# A nanobody against a DUF3127 protein from Deinococcales

The target was a DUF3127 domain-containing protein from Deinococcales, possibly represented here by a single domain. Its binding site lay mainly on β-strands and an adjoining loop, and the binder was a nanobody. All structures and binding effects described here were predicted by computation, not observed in experiments.

Target sequence: MFGLFGRKKTAANPYVKQEDSQTFRVRVRTLRHGDVVEFRFTKAAHIGVDEGGGYLFRKPVVSSEHFDRGELVVRFDARYNVTATEGEGVEFIPVSEWV

Starting nanobody, numbered sequentially rather than by an antibody scheme: QVQLVESGGGLVQAGGSLRLSCAVSGRTFSINFAGWFRQAPGKEREFVATILLRKDKALYADSVKGRFTISRDTAKNMVFLQMNSLKIEDTALYYCAVGLSRPENVPLDDFDYDYWGQGTQVTVSS

Here is the predicted structure of the unmutated complex.
């Protein structure tokens, strides 16, 4: 009986932090120079409809430090559970590694 | 508060040049980047150029790279857009904008900018 009650939200994606009901954060590292870039985005302002009834967030990346270019996509199902994180020219940083 | 006033727009023939100015006033010490956007009739407002003030580095939209130059005069709180080799497709209302955050990503979207001018019209004729 103990233990099982504390795991209800363990399906959270390791790369996407949800701060409240509307707000998400990601961090990526550019592949060329290793620049770290954080993005904050919301359901209403930034997330669009994806094929298959889900949602997506697409963001071009140009790091301010070295102007490294890339693109990130975060995909969600209809309940806003993260189903994929995709990077071109960048890699997602696990939330457990954010300092 | 920060206020921006653009000037220098007008009518110019294709192949010609114009220099837009943006006078920035108010609490200017908190500004970290400045940019230019443009909006043609019936189109969405689009990114033209930005300059990161701390790094003194600029980024341009592909459609204007090599023809347009963004610059600033910190002593006068001015931002400029030198537009050379103008094309009919450059006809638009041009907006100056500034942002207060320290950006980790180069600010390419109008949502990244905190204060906006009223715009100055540039019309390029053949």
């Amino acid at each position: 009986m103990f233990g099982l009650f504390g795991r209800k939200k363990t399906a959270a994606n390791p790369y996407v932090k949800q701060e409240d009901s509307q707000t998400f954060r990601v961090r990526v590292r550019t592949l060329r120079h290793g620049d770290v870039v954080e993005f904050r985005f919301t359901k209403a302002a930034h997330i669009g409809v994806d094929e298959g009834g889900g949602y997506l967030f697409r963001k071009p990346v140009v790091s301010s430090e070295h102007f490294d270019r890339g693109e990130l996509v975060v995909r969600f199902d209809a309940r806003y559970n993260v189903t994929a994180t995709e990077g071109e020219g960048v890699e997602f940083i696990p939330v457990s590694e954010w300092v | 508060q920060v206020q921006l006033v653009e000037s220098g727009g007008g009518l110019v023939q294709a192949g010609g040049s114009l220099r837009l100015s943006c006078a920035v006033s108010g609490r200017t010490f908190s500004i970290n980047f400045a940019g230019w956007f443009r909006q043609a009739p019936g189109k969405e407002r689009e990114f033209v150029a930005t300059i990161l003030l701390r790094k003194d580095k600029a980024l341009y939209a592909d459609s204007v790279k090599g023809r347009f130059t963004i610059s600033r005069d910190t002593a006068k709180n001015m931002v400029f857009l030198q537009m050379n080799s103008l094309k009919i497709e450059d006809t638009a209302l041009y907006y100056c904008a500034v942002g207060l955050s320290r950006p980790e990503n180069v600010p390419l979207d109008d949502f990244d900018y905190d204060y906006w001018g009223q715009g100055t019209q540039v019309t390029v004729s053949s």

In the starting model, the nanobody's CDR3 loop lay against target V37, F39 and V62, hydrogen-bonded to the target backbone and formed a salt bridge with target K59. Its CDR2 loop gathered around target F67 and E65. Each candidate was made from the best design so far and compared with it.

## CDR3 and CDR2 on the strand surface

N105L, in CDR3, appeared highly detrimental to predicted binding. The asparagine had rested on target V37 and F39 and hydrogen-bonded to the backbone of target V62. Leucine could not make that bond and perhaps offered too little in return, but the model found no reliable placement for this binder.

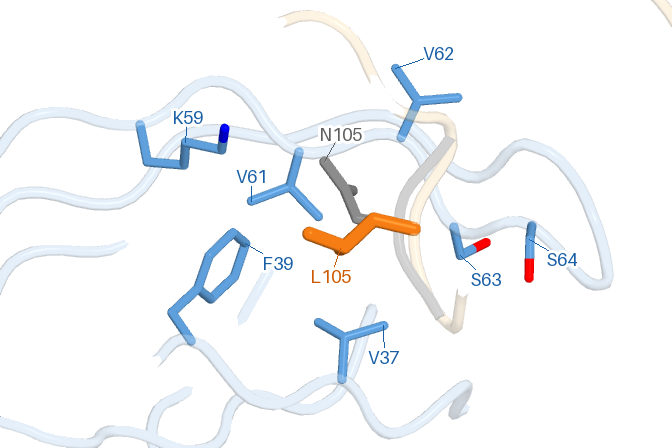
N105L near target V37, F39 and V62, with the old side chain in gray, the new one in orange and target residues in blue. Only one of the repeated predictions is pictured each time, with dashes for its possible hydrogen bonds; the text goes by what most predictions agree on, which may be fewer bonds.

K57V+V106I seemed to hurt modelled binding severely. K57 in CDR2 and V106 in CDR3 had both touched target F67, and V106 had also paired its backbone with target V62. The new complex was too uncertain to inspect, and neither edit could be blamed alone.

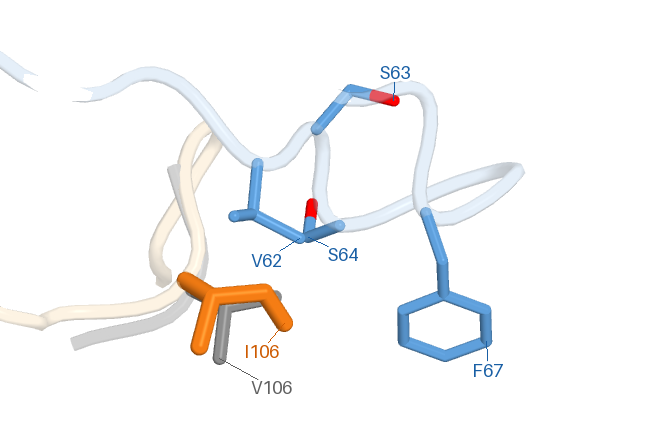
V106I near target V62, S64 and F67.

Carrying D109M, the binder was predicted to be greatly impaired. This CDR3 aspartate had formed the salt bridge with target K59. No dependable complex emerged, but the loss of the negative charge was a plausible cause.

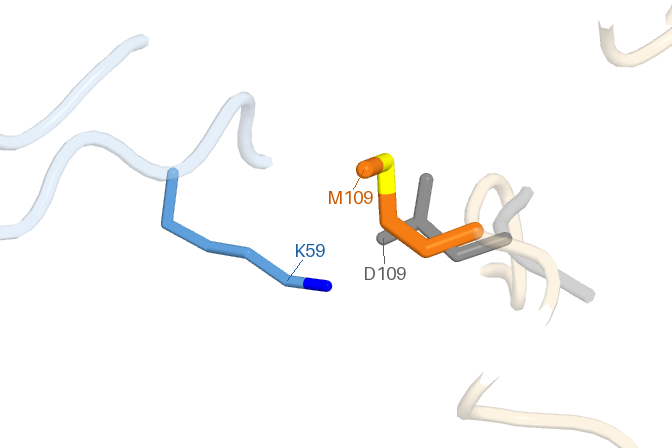
D109M near target K59.

In comparison with the starting design, L52Y showed a large loss of computed affinity. The CDR2 leucine had fitted against target S64 and F67. A tyrosine ring may have been too bulky there, though the binder's position was left unresolved.

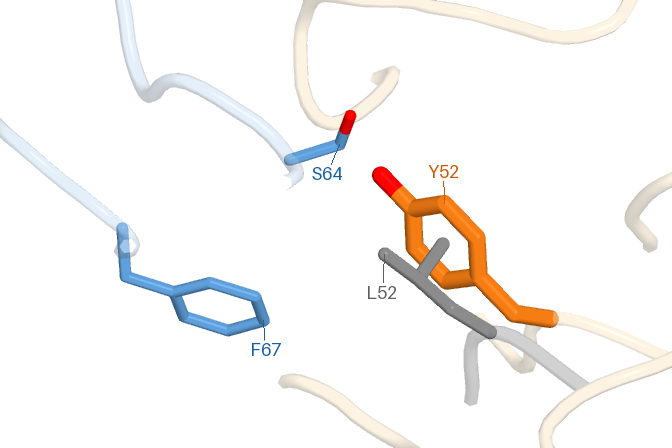
L52Y near target S64 and F67.

## The CDR3 tip beside target V37 and F39

With E104H, predicted binding went down. The glutamate had lain against target V37 and hydrogen-bonded to the backbone of target E38, while its own backbone bonded to target S64. The new contacts were uncertain, but a rigid ring may have struggled to reach the same backbone partner.

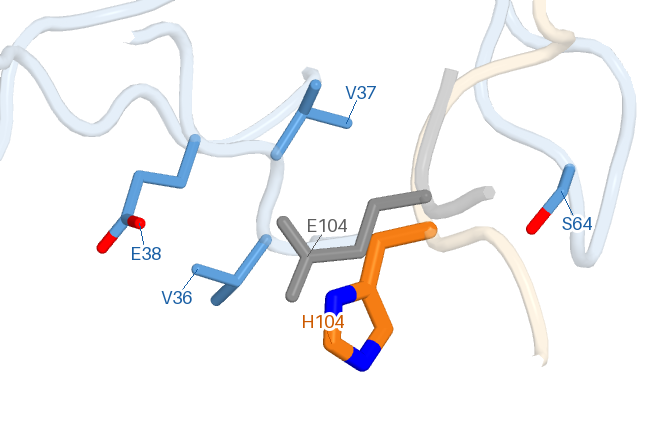
E104H near target V37, E38 and S64.

As for N105H, the candidate was predicted to bind more loosely. Histidine kept the contacts with target V37 and F39 but lost the hydrogen bond to target V62, apparently without enough compensation.

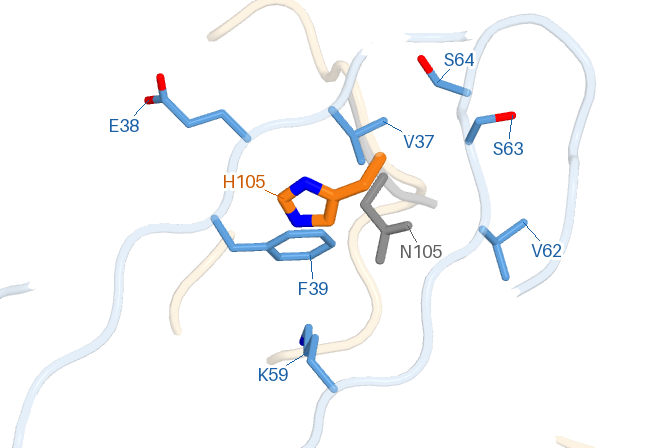
N105H near target V37, F39 and V62.

P103N+E104L appeared strongly detrimental to modelled binding. The backbone of binder P103 had hydrogen-bonded to target S64. Replacing proline loosened a constraint on the loop, while leucine removed the polar group that had reached target E38. Either might have mattered, and no trustworthy arrangement was found.

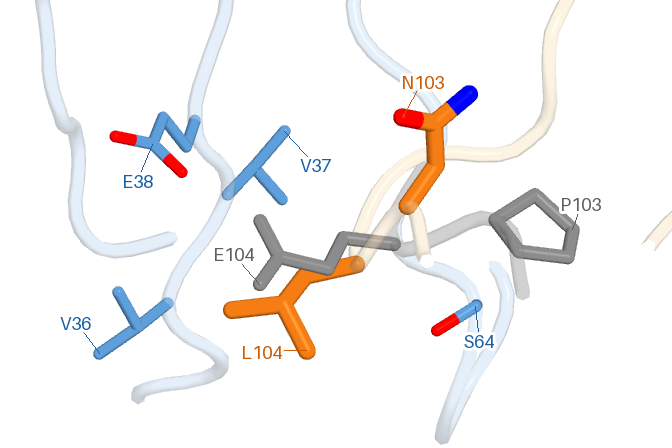
P103N+E104L near target V37, E38 and S64.

E104T seemed to help predicted binding, and became the best design so far. Threonine kept the packing on target V37 and the hydrogen bonds to target E38 and S64, so the contacts alone did not explain the gain. A short, neutral side chain may have done the same work with less flexibility and no charge near the acidic E38.

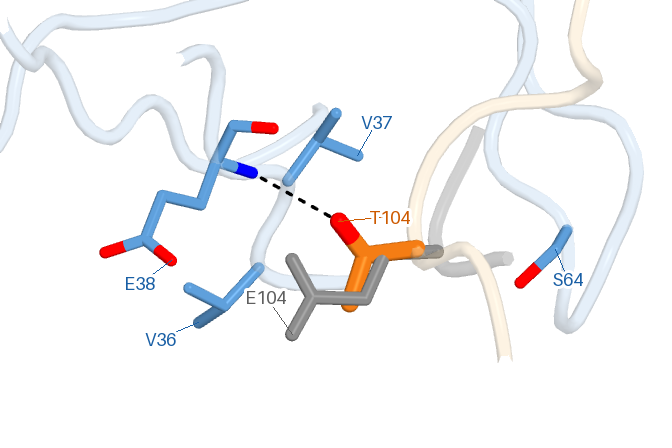
E104T near target V37, E38 and S64.

Carrying N105Y, the binder improved in computed binding, and this edit was kept alongside E104T. Tyrosine gave up the hydrogen bond to target V62 but still lay on target V37 and F39. Its broad ring plausibly covered this hydrophobic patch well enough to repay the loss.

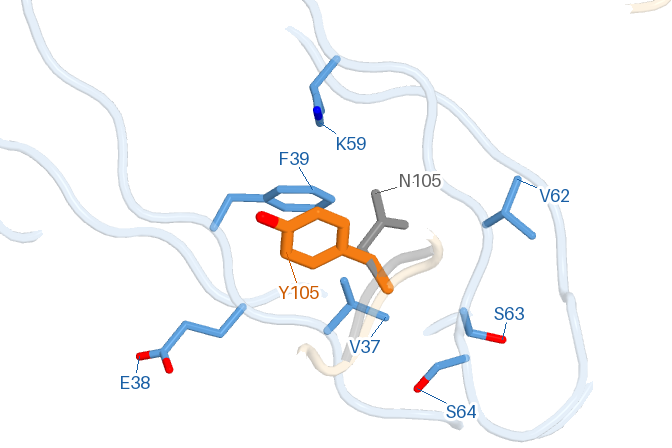
N105Y near target V37, F39 and V62.

## CDR3 from target K59 to S64

In comparison with the best design so far, D109E showed essentially no change in predicted affinity and was not kept. Glutamate preserved the salt bridge with target K59 and reached target P60, while binder Y105 and F111 gained contact with that lysine. Together with D109M, this suggested that charge mattered more than length.

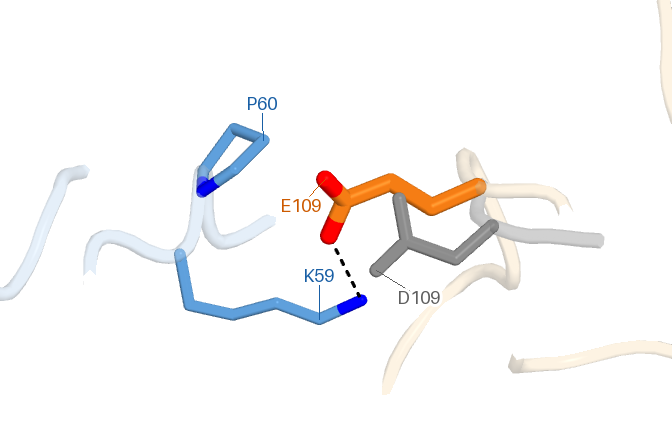
D109E near target K59 and P60.

With G99L+P103S, modelled binding went up, and both CDR3 edits were carried forward. Binder position 99 had no lasting target contact before or after, and S103 retained the backbone hydrogen bond to target S64. In CDR2, K55 gained a hydrogen bond to the backbone of target E65, while L52 lost contact with target S64. A change in loop shape may have been responsible, but the edits were not tested separately.

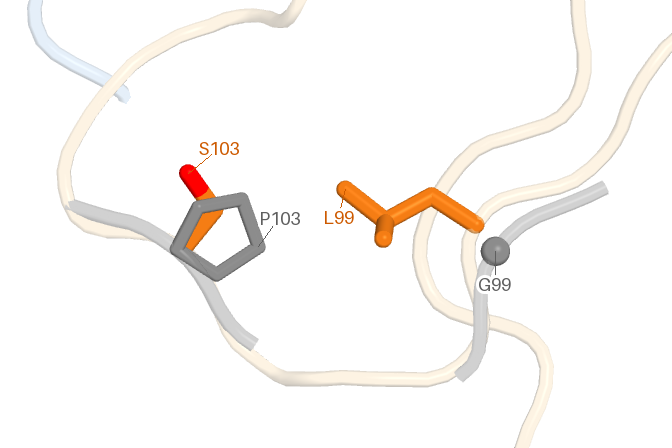
G99L+P103S, with no target residue close enough to be drawn.

As for K57L+T104N, the candidate was predicted to bind more loosely. Leucine still touched target F67, and asparagine kept threonine's contacts while adding a hydrogen bond to the backbone of target V36. The contacts did not account for the decline, and an extra hydrogen bond was evidently no guarantee of improvement.

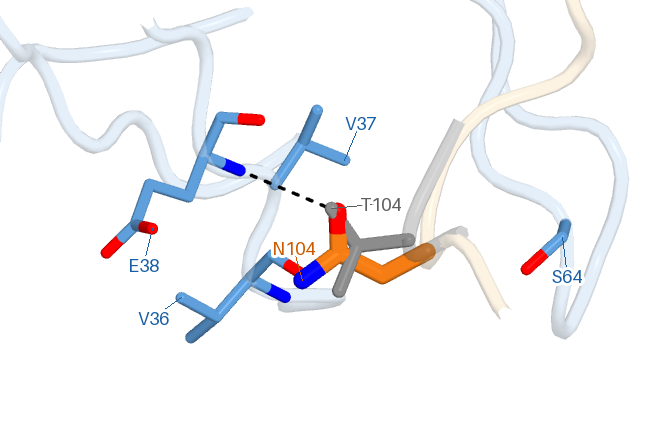
T104N near target V36, V37, E38 and S64.

T104S+L108I appeared inconsequential for computed binding and was set aside. Serine kept the hydrogen bonds to target E38 and S64 but no longer packed against target V37. Isoleucine lay on target P60 as leucine had. The hydroxyl at binder position 104 thus seemed more important than the methyl, unless the two edits offset each other.

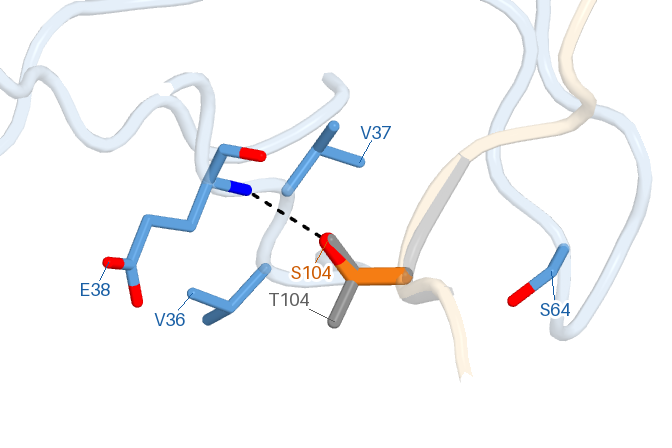
T104S near target V37, E38 and S64.

Y105E+L108I seemed to hurt predicted binding. Of tyrosine's partners in the best design so far, target V37, E38 and F39, glutamate kept only F39. It formed a salt bridge with target K59, but binder D112 lost its own, and I108 merely grazed target K59 and P60. New contacts from binder R54 to target E65 and binder V106 to target S64 did not make up the difference. Since L108I had been tolerated in the previous pair, the missing ring was the likelier cause.

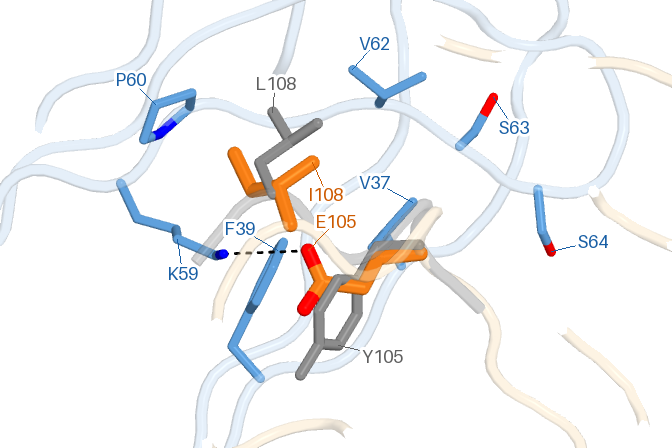
Y105E+L108I near target V37, F39, K59 and P60.

## CDR2 around target F67

Carrying L59F, the binder was impaired in modelled binding. Its leucine had spanned target V62 and F67, whereas phenylalanine touched only F67, and binder V106 lost its own contact with that ring. The larger side chain seemed to disturb a closely fitted hydrophobic cluster.

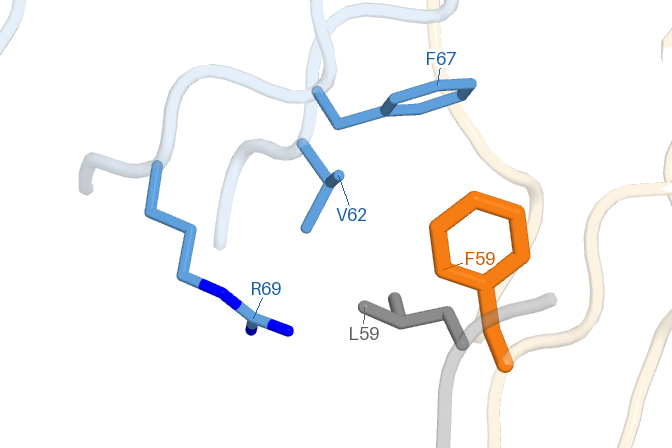
L59F near target V62 and F67.

In comparison with the best design so far, L59T+D112K showed a steep loss of predicted affinity. Threonine left target V62 and only brushed target F67 and R69. In CDR3, lysine replaced a salt-bridge partner of target K59 with a like charge and made just glancing contact with target F39. Packing and charge pairing were lost together, so their shares could not be separated.

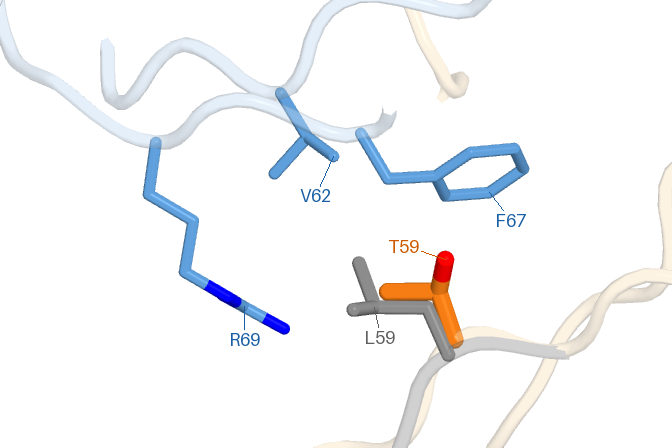
L59T near target V62, F67 and R69.

With K57R, computed binding stayed about the same, and the lysine was retained. Arginine still lay against target F67 and added a hydrogen bond to the backbone of target H66. Either long, basic side chain seemed adequate.

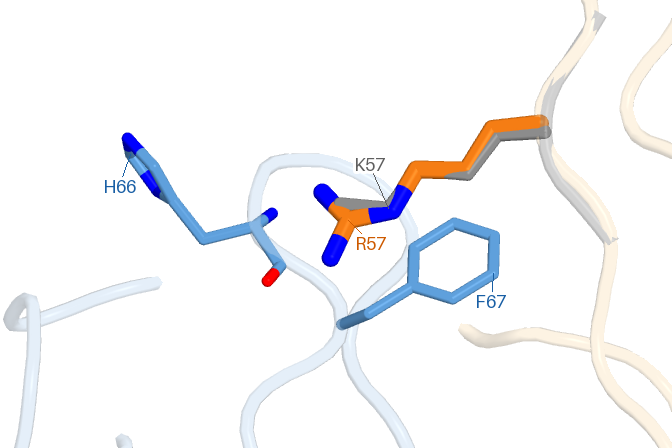
K57R near target H66 and F67.

## CDR3 over target V62 and F39

As for Y105N+V106T, the candidate was predicted to bind far more loosely. Asparagine regained its hydrogen bond to target V62 but lost tyrosine's contact with target E38. Threonine added another bond to the V62 backbone but no longer touched target F67. Binder R54 gained a salt bridge with target E65, while binder D112 lost its bridge with target K59. Polar bonds seemed a poor exchange for hydrophobic cover, though the cost of V106T alone was unknown.

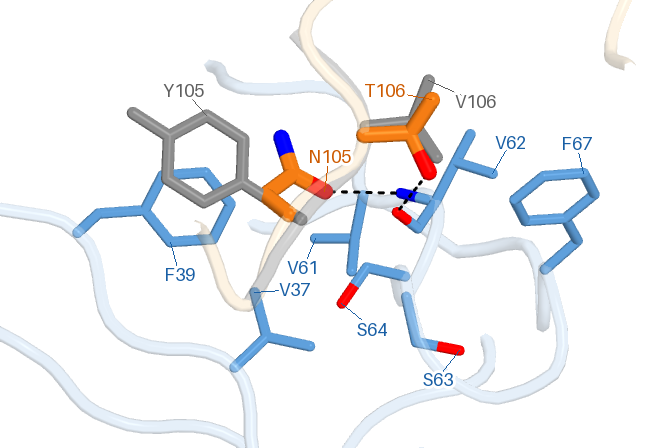
Y105N+V106T near target V37, F39, V62 and F67.

Y105L appeared detrimental to predicted binding. Leucine touched target V37, F39 and V61 but not E38, and binder V106 gained contact with target S64. As with N105L, hydrophobicity alone seemed insufficient, pointing to the size and flat shape of tyrosine.

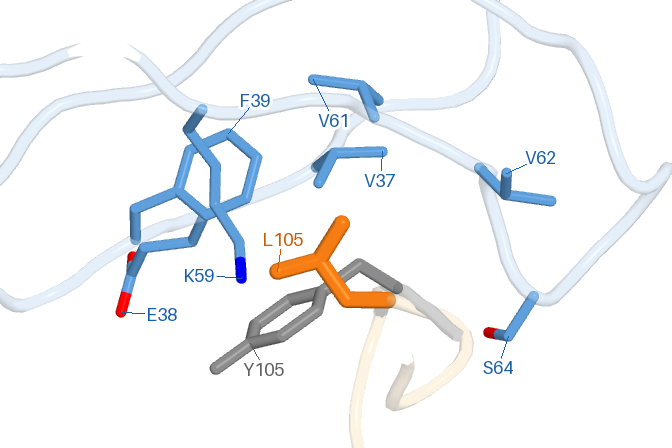
Y105L near target V37, F39 and V61.

## The whole interface

The best design overall carried G99L+P103S+E104T+N105Y. It was predicted to bind far better than the starting nanobody, and its interface was modelled with confidence.

Final nanobody: QVQLVESGGGLVQAGGSLRLSCAVSGRTFSINFAGWFRQAPGKEREFVATILLRKDKALYADSVKGRFTISRDTAKNMVFLQMNSLKIEDTALYYCAVLLSRSTYVPLDDFDYDYWGQGTQVTVSS

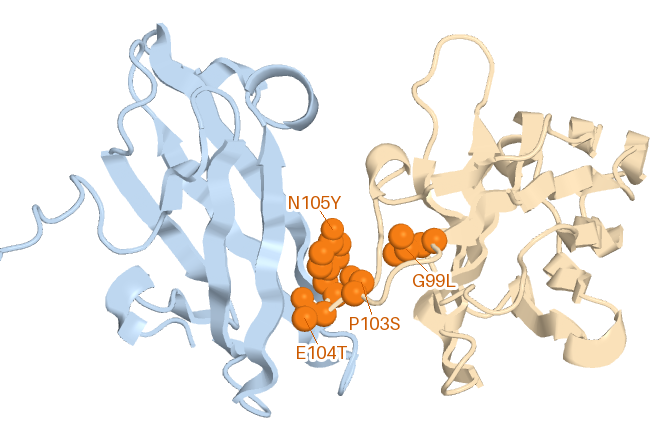
The final complex, with the target in pale blue, the binder in pale orange and the side chains that differ from the start as orange spheres.

The predictions favored a CDR3 whose backbone, at positions 103, 104 and 106, hydrogen-bonded to target S64 and V62. Binder position 104 suited a small hydroxyl side chain reaching the backbone of target E38, and position 105 suited tyrosine over target V37 and F39. L99 and S103 were favored as a pair.

Around target F67, the models preferred the existing aliphatic side chains at binder positions 52, 59 and 106, with lysine or arginine at 57. They favored an acidic residue at binder position 109 facing target K59, which binder D112 also engaged. Binder K55 paired with target E65, and binder L108 and F111 rested on target P60 and H46, although none of these three was tested alone.

The choices that the predictions disfavored were aromatic rings at binder positions 52 and 59, histidine at 104, leucine or histidine at 105, removal of the acidic partners of target K59, and exchanges of hydrophobic packing for extra polar bonds.